The starting design is an 81-residue minibinder against a DUF5615 domain-containing protein from Bacteroidota. Its second and third helices rest on a helical face of the target, and its C-terminal strand pairs with the target's last strand. All structures and binding outcomes here are computed, and none has been measured.

Target: MKVLLDENIDIRFRNAFDNTGHEVFTVRYMGWNGIKNGQLLRLMQQEAFDVLIAVDKNLPYQQNADTLPVSVLILDVRKNVLTQLQLFVPLILERLANDLPKEMATLRIA

Starting design: QSERERFIRAAARSIRAFFERIQRAKSAEAVEELMQEQSEKILRMIKEARTEEEREIVRRLIRLYVEVLRKAGIKFEYTRQ

Computed backbone of the complex, before any changes:
């Protein structure tokens, strides 16, 4: 899959996906810093991205579920730091190996 | 032994040890530490895989890891917004 890591994610997190068969990019690498979420999703669609990975539970996405152009996975991390993000890597990879609907969903470890 | 067999044995040893340790964990902090250790081992095996067969073994290990966590009562919630 083609994956975008949102702006607030430590750019080193991309390295966890090396050799997984997924193409993973950061907002910084794409030059999309500061682009608002609605426009960001449209740009992702134009560049054939499959999924946005984010940590912000309060993303200001439009609430029209039928219009979401890509999948959005929100990681419910205890703290937005690399060690906490890395706990999610096997879970993300397992999710990406399955059918991923074009919807906004939160992945949480309870 | 072949490189494939060595890779399978390392994966099996890793997940078996994790399964045993997670069953004995007594606190959320102990569980998180074990998950951090196992996630790091999985990441190393991803980087070490050199053939598509070895990459498939790692994908199977990841699925088994998720199942072990579920059996240990560690829940993953996927909540549609």
């Amino acid at each position: 899959m083609k994956v975008l890591l949102d702006e607030n994610i430590d750019i080193r997190f991309r390295n966890a996906f090396d050799n997984t068969g997924h193409e993973v990019f950061t907002v910084r690498y794409m030059g999309w810093n500061g682009i608002k979420n609605g426009q960001l999703l449209r740009l992702m669609q134009q560049e054939a991205f499959d999924v946005l990975i984010a940590v912000d539970k309060n993303l200001p996405y439009q609430q029209n579920a039928d219009t979401l152009p890509v999948s959005v996975l929100i990681l419910d991390v205890r703290k937005n730091v690399l060690t906490q993000l890395q706990l999610f890597v096997p879970l993300i990879l397992e999710r990406l190996a399955n059918d991923l609907p074009k919807e906004m969903a939160t992945l949480r470890i309870a | 032994q072949s490189e494939r067999e060595r890779f399978i044995r390392a994966a099996a040893r890793s997940i078996r040890a994790f399964f045993e340790r997670i069953q004995r964990a007594k606190s959320a902090e102990a569980v998180e530490e074990l998950m951090q250790e196992q996630s790091e081992k999985i990441l190393r095996m991803i980087k070490e895989a050199r053939t598509e067969e070895e990459r498939e073994i790692v994908r199977r290990l990841i699925r088994l890891y998720v199942e072990v966590l579920r059996k240990a009562g560690i829940k993953f919630e996927y909540t549609r917004q």

Binder Ile42, Ile62 and Tyr65 gather around target Pro90, while binder Glu32 forms a salt bridge with target Arg78. Binder residues 75, 77, 79 and 81 make backbone hydrogen bonds to target Ala110, Arg108, Thr106 and Met104, respectively. Substitutions are always in the binder, and each mutant is built on the current lead, initially this design.

The first mutant changes Gln36 to Phe and Ile74 to Asp. Gln36, in the second helix, contacts target Leu87, while loop residue Ile74 grazes target Ile109 and Ala110. The pair is predicted to compromise affinity severely. Phe36 touches target Gln86 and Leu87, but the binder shifts, Asp74 finds no steady partner, and binder Lys75 and Phe76 lose their target contacts. A charge beside the hydrophobic strand end may be responsible, as may the bulkier ring.

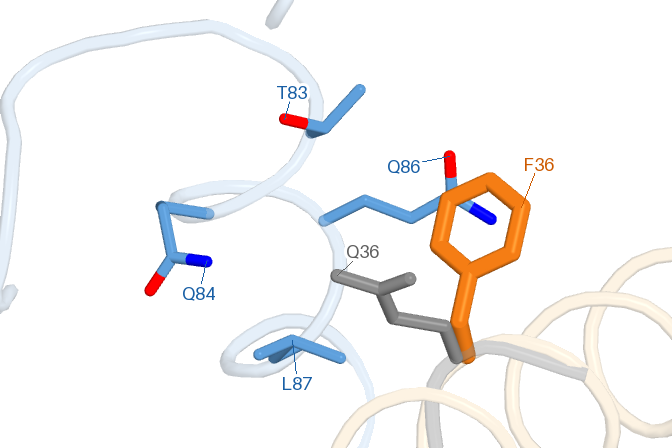
Gln36 to Phe near target Gln86 and Leu87, with the old side chain gray, the new one orange and target residues blue. Only one of the repeated predictions is pictured each time, with dashes for its possible hydrogen bonds; the text goes by what most predictions agree on, which may be fewer bonds.

Next come Val66 to Ile and Thr79 to Glu. Val66, in the third helix, lies against target Glu94, and Thr79 pairs with target Thr106. With these substitutions the modelled interaction is reinforced, and the mutant becomes the current lead. Both contacts persist, and Glu79 takes over a salt bridge to target Arg108 from binder Glu77. Better charge pairing or fuller packing by Ile66 could explain the gain.

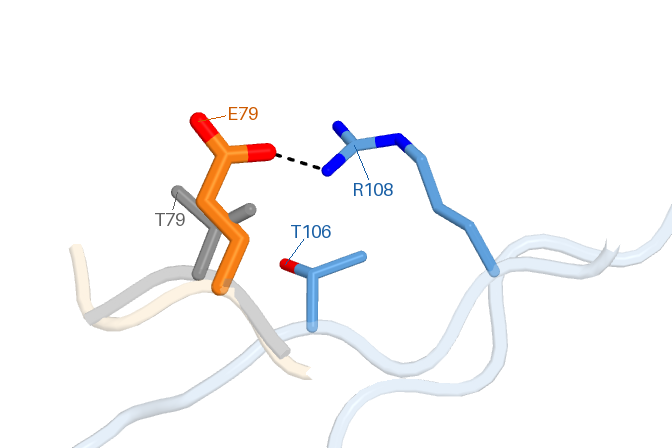
Thr79 to Glu beside target Thr106 and Arg108.

Ser39, a second-helix residue skimming target Gln86, Leu87 and Pro90, goes to Arg, while Glu79, the partner of target Arg108, goes to Asn. The predicted outcome is no change in affinity. Arg39 lies against target Gln86, Val89 and Pro90. The salt bridge at 79 and the backbone bonds to target Asn19 disappear, perhaps offset by new hydrogen bonds from binder Gln36.

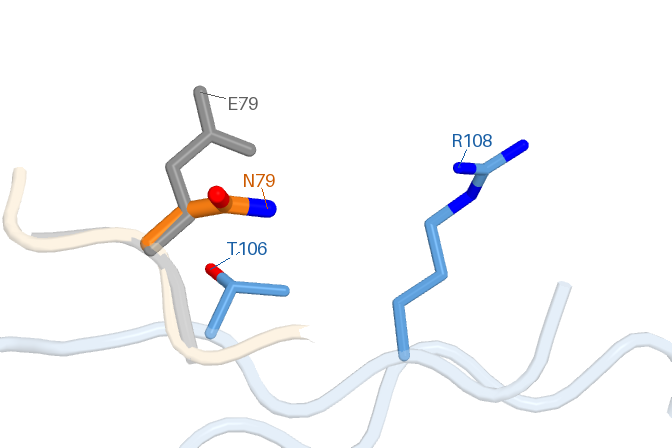
Glu79 to Asn beside target Thr106 and Arg108.

Glu79 to Gly is paired with Arg80 to Asn. In the current lead, Glu79 bridges to target Arg108, and Arg80 to target Asp66 and Glu103. This variant's computed interaction loses strength. The backbone bond at 79 survives and Asn80 hydrogen-bonds to target Glu103, but those salt bridges are gone. Glycine's flexibility may also loosen the strand.

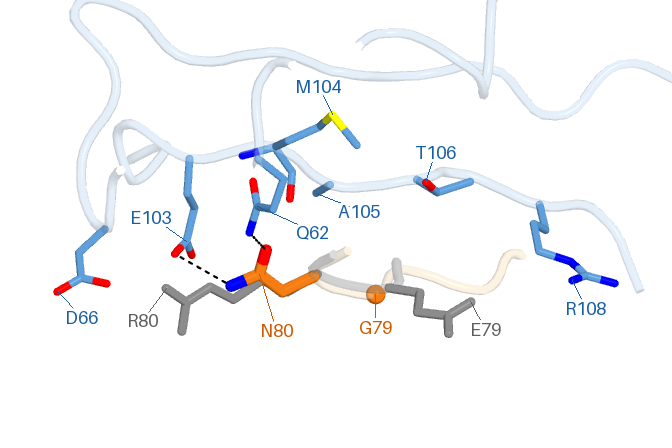
Arg80 to Asn and Glu79 to Gly, with target Asp66, Glu103, Thr106 and Arg108.

Gly73 to Leu alters a loop residue just reaching target Ala110, and Glu77 to Ile a strand residue backbone-bonded to target Arg108. Relative to the current lead, the predicted association is greatly weakened. No reliable binding arrangement emerges, so contacts cannot explain the loss. One possibility is that the loop needs backbone angles that favor glycine.

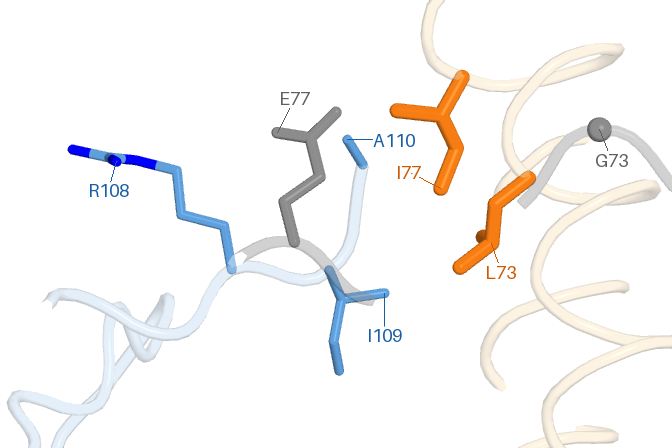
Glu77 to Ile and Gly73 to Leu, overlaid on the earlier design's pose near target Arg108, Ile109 and Ala110.

Ile74 to Arg and Arg80 to His replace a light contact with target Ile109 and Ala110 and the salt bridges to target Asp66 and Glu103. The mutations are expected to compromise affinity. Arg74 only brushes target Ala110. His80 hydrogen-bonds to target Glu103, but this shorter, mostly neutral side chain makes neither salt bridge. That may be the cost, though the charge at 74 could contribute.

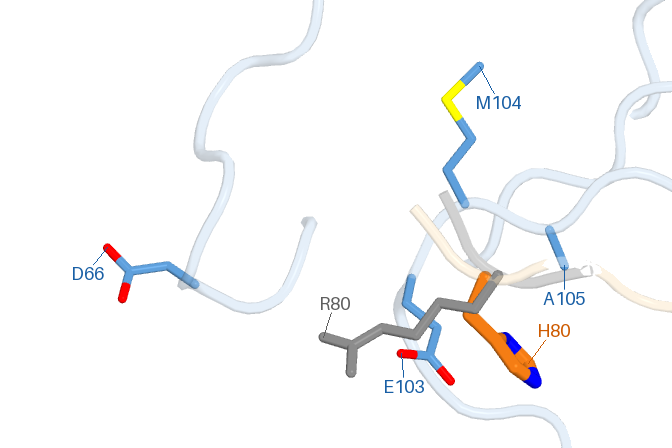
Arg80 to His beside target Asp66 and Glu103.

Leu43 to Val shortens a helix residue touching target Ala16 and Val89. Gln81 to Gly removes a side chain contacting target Met104 and Thr106. The modelled interaction is undisturbed. Val43 reaches only target Ala16, and binder Ser39 and Lys47 pick up contacts. Gly81 keeps the backbone bond to target Met104, suggesting that the terminal side chain is dispensable.

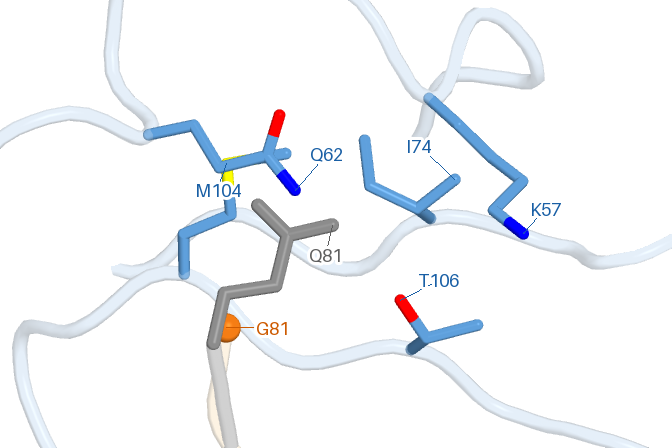
Gln81 to Gly near target Met104 and Thr106.

Gln36 to Leu and Ile46 to Leu both fall in the second helix, where Gln36 meets target Leu87 and Ile46 meets target Asn19 and Thr20. The prediction is unchanged affinity. Leu36 spreads over target Thr83, Gln86 and Leu87, while Leu46 keeps only target Thr20 and the backbone bonds to target Asn19 vanish. Gains and losses may cancel.

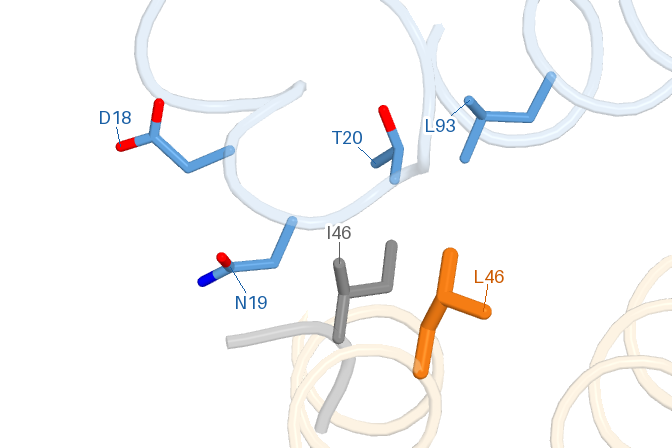
Ile46 to Leu beside target Asn19 and Thr20.

Ser39 to Lys comes with Phe76 to Tyr. The serine lightly touches target Gln86, Leu87 and Pro90, and the phenylalanine sits on target Leu91 and Ile109. The variant's predicted interaction is far weaker than the current lead's, and the binder cannot be placed with confidence. Since Arg was tolerated at 39, a hydroxyl pushed into the hydrophobic patch is the likelier cause, though untested alone.

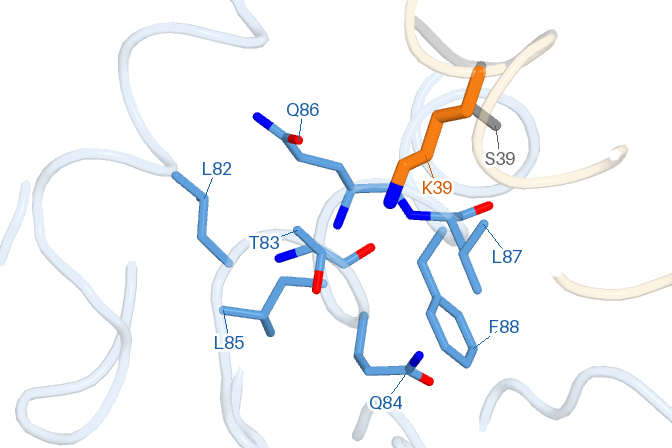
Ser39 to Lys, overlaid on the earlier design's pose near target Gln86 and Leu87.

Leu43 to Ile and Phe76 to Val change the side chains facing target Ala16 and Val89, and target Leu91 and Ile109, respectively. The computed association is strengthened, making this mutant the current lead. Ile43 adds target Gln86, while Val76 keeps only target Leu91. Binder Lys47 gains target Asn15 and Asp18, and binder Tyr78 gains target Leu73. Valine suits strands and may let this one settle closer, but either substitution could be responsible.

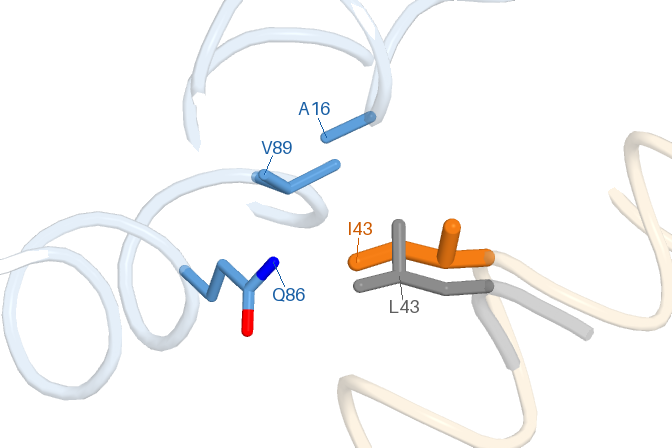
Leu43 to Ile among target Ala16, Gln86 and Val89.

Gln1, which has no steady target contact, changes to Met, and Val76, resting on target Leu91, changes to Leu. These mutations are predicted to spare affinity. Met1 stays unengaged. Leu76 reaches target Ile109 too, but the recent gains at binder Lys47 and Tyr78 lapse, so the extra length appears to trade one set of contacts for another.

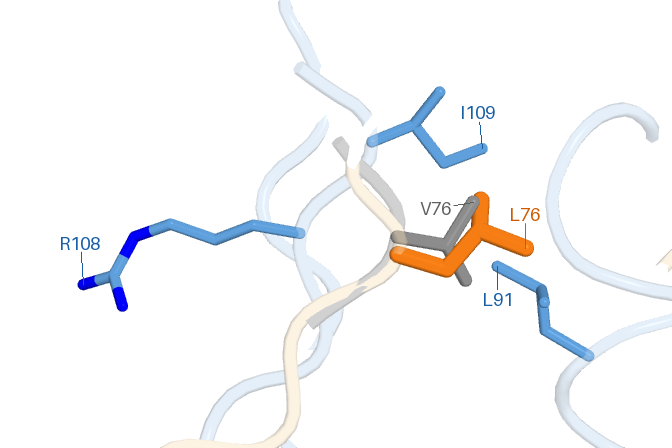
Val76 to Leu beside target Leu91 and Ile109.

Ser39, now against target Pro90, goes to Asp, and Glu79, paired with target Thr106 and Arg108, goes to Ala. The modelled interaction is severely undermined, leaving no dependable pose to inspect. Asn79 also lacked the salt bridge and was tolerated, so a carboxylate against proline, or alanine's poorer strand preference, may matter more.

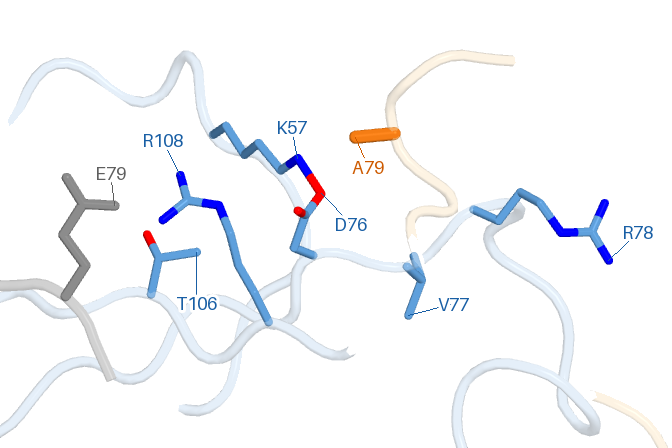
Glu79 to Ala, overlaid on the earlier design's pose near target Thr106 and Arg108.

Arg55 to Ala trims a third-helix residue grazing target Asn19. Tyr78 to Arg replaces a ring that contacts target Leu73, Arg95, Glu103, Ala105 and Leu107 and hydrogen-bonds to that glutamate. The predicted outcome is a loss of affinity. Ala55 makes no steady contact, and the binder's new Arg78 retains only target Arg95, bringing like charges together. Lost packing and repulsion probably account for the decline.

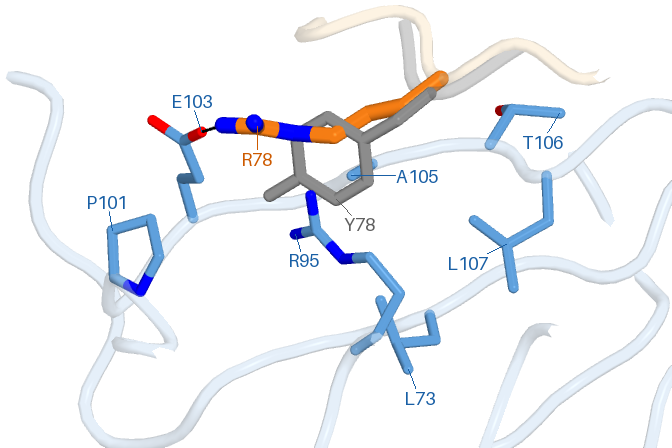
Tyr78 to Arg among target Leu73, Arg95, Glu103, Ala105 and Leu107.

Lys75 to Phe and Gln81 to Ile flank the strand, where the old residues make backbone bonds to target Ala110 and Met104. The variant keeps the predicted strength of the current lead. Both bonds remain, and Ile81 swaps a hydrogen bond to target Thr106 for contact with target Ala105. These positions seem to work mainly through their backbones.

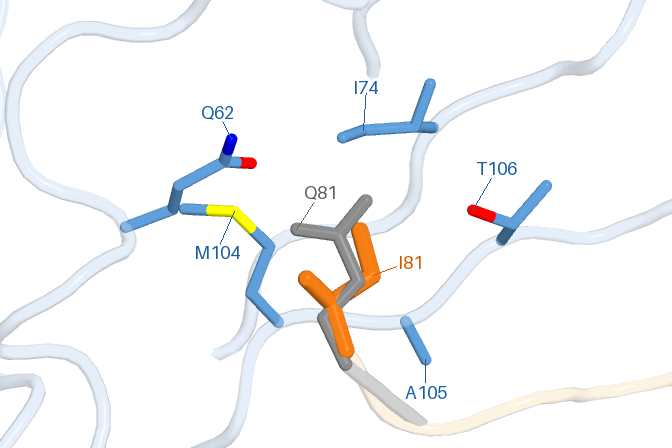
Gln81 to Ile near target Met104, Ala105 and Thr106.

Ile46 to Leu returns, now with Glu77 to Val. Ile46 touches target Asn19 and Thr20, and Glu77 pairs with target Arg108. The computed association is essentially unaltered. Leu46 keeps its backbone bond but loses its packing, while Val77 stays paired and leans on target Arg108. Tolerance of a branched residue here points to Leu73 as the likelier problem in the earlier Ile77 mutant.

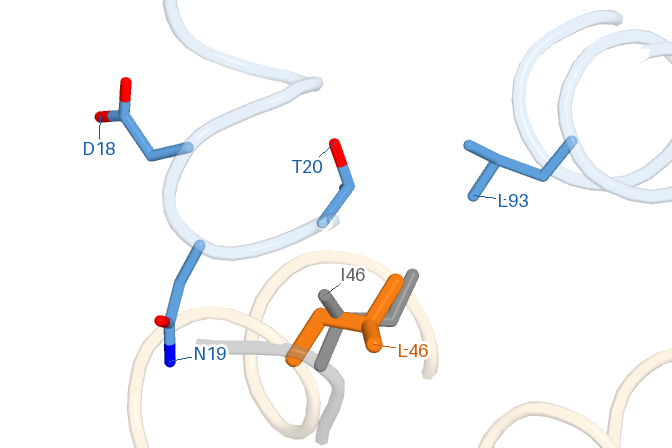
Ile46 to Leu near target Asn19 and Thr20.

Glu77 to Tyr and Gln81 to Asn change the backbone partners of target Arg108 and Met104. The pair is expected to spare affinity. Tyr77 lies across target Arg108 and Ala110, and Asn81 reproduces the glutamine's contacts. The intact strand pairing probably matters more than these side chains.

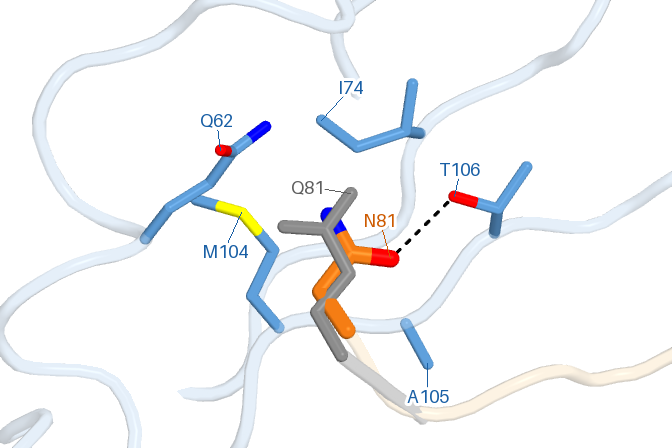
Gln81 to Asn beside target Met104 and Thr106.

Lys47 to Ser shortens a helix residue that hydrogen-bonds to the backbone of target Asn15 and touches target Asp18. Glu79 to Ile removes the charge facing target Arg108. The modelled interaction is undisturbed. Ser47 merely brushes target Asn19. Ile79 rests on target Arg108 and binder Glu77 resumes its salt bridge, which plausibly compensates.

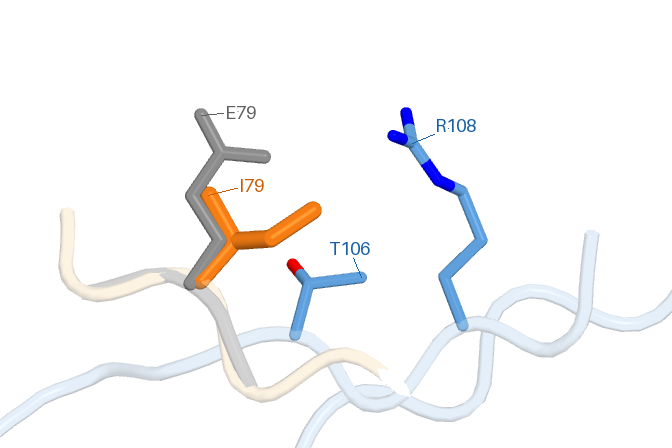
Glu79 to Ile beside target Thr106 and Arg108.

The best design overall carries Leu43 to Ile, Val66 to Ile, Phe76 to Val and Thr79 to Glu. Its interface is confidently modelled, and it is predicted to bind far better than the start.

Final design: QSERERFIRAAARSIRAFFERIQRAKSAEAVEELMQEQSEKIIRMIKEARTEEEREIVRRLIRLYIEVLRKAGIKVEYERQ

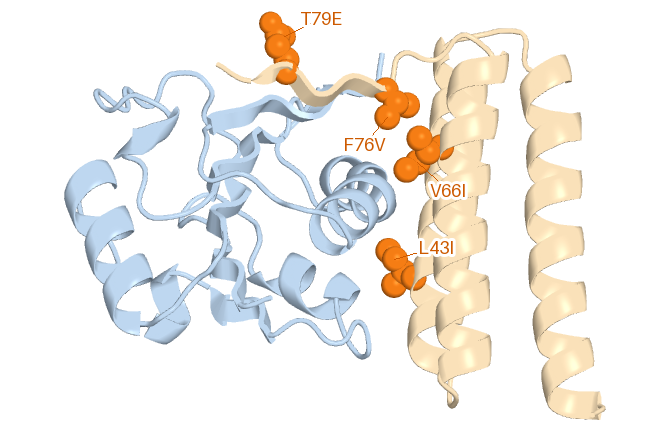
The whole final complex, with the target pale blue, the binder pale orange and side chains that differ from the start as orange spheres.

The predictions favor a binder that pairs along target Met104 to Ala110 while covering target Pro90 and Leu91 with hydrophobic side chains. Binder Ile42, Ile62 and Tyr65 supply much of that cover, though they were never varied. The favored design has Ile at 43 and 66, a compact aliphatic residue at 76, Tyr at 78, and Arg at 80 facing target Glu103. An acid at 77 or 79 complements target Arg108, although that salt bridge is not essential. Positions 46, 47, 75, 77 and 81 tolerate variety.

The predictions disfavor charges at 74, Asp at 39, Leu at 73, Tyr at 76, Arg at 78, Gly or Ala at 79, and replacing Arg80 with Asn or His. Phe at 36 and Lys at 39 are also suspect. Every substitution was tested alongside another, so these individual preferences remain inferences.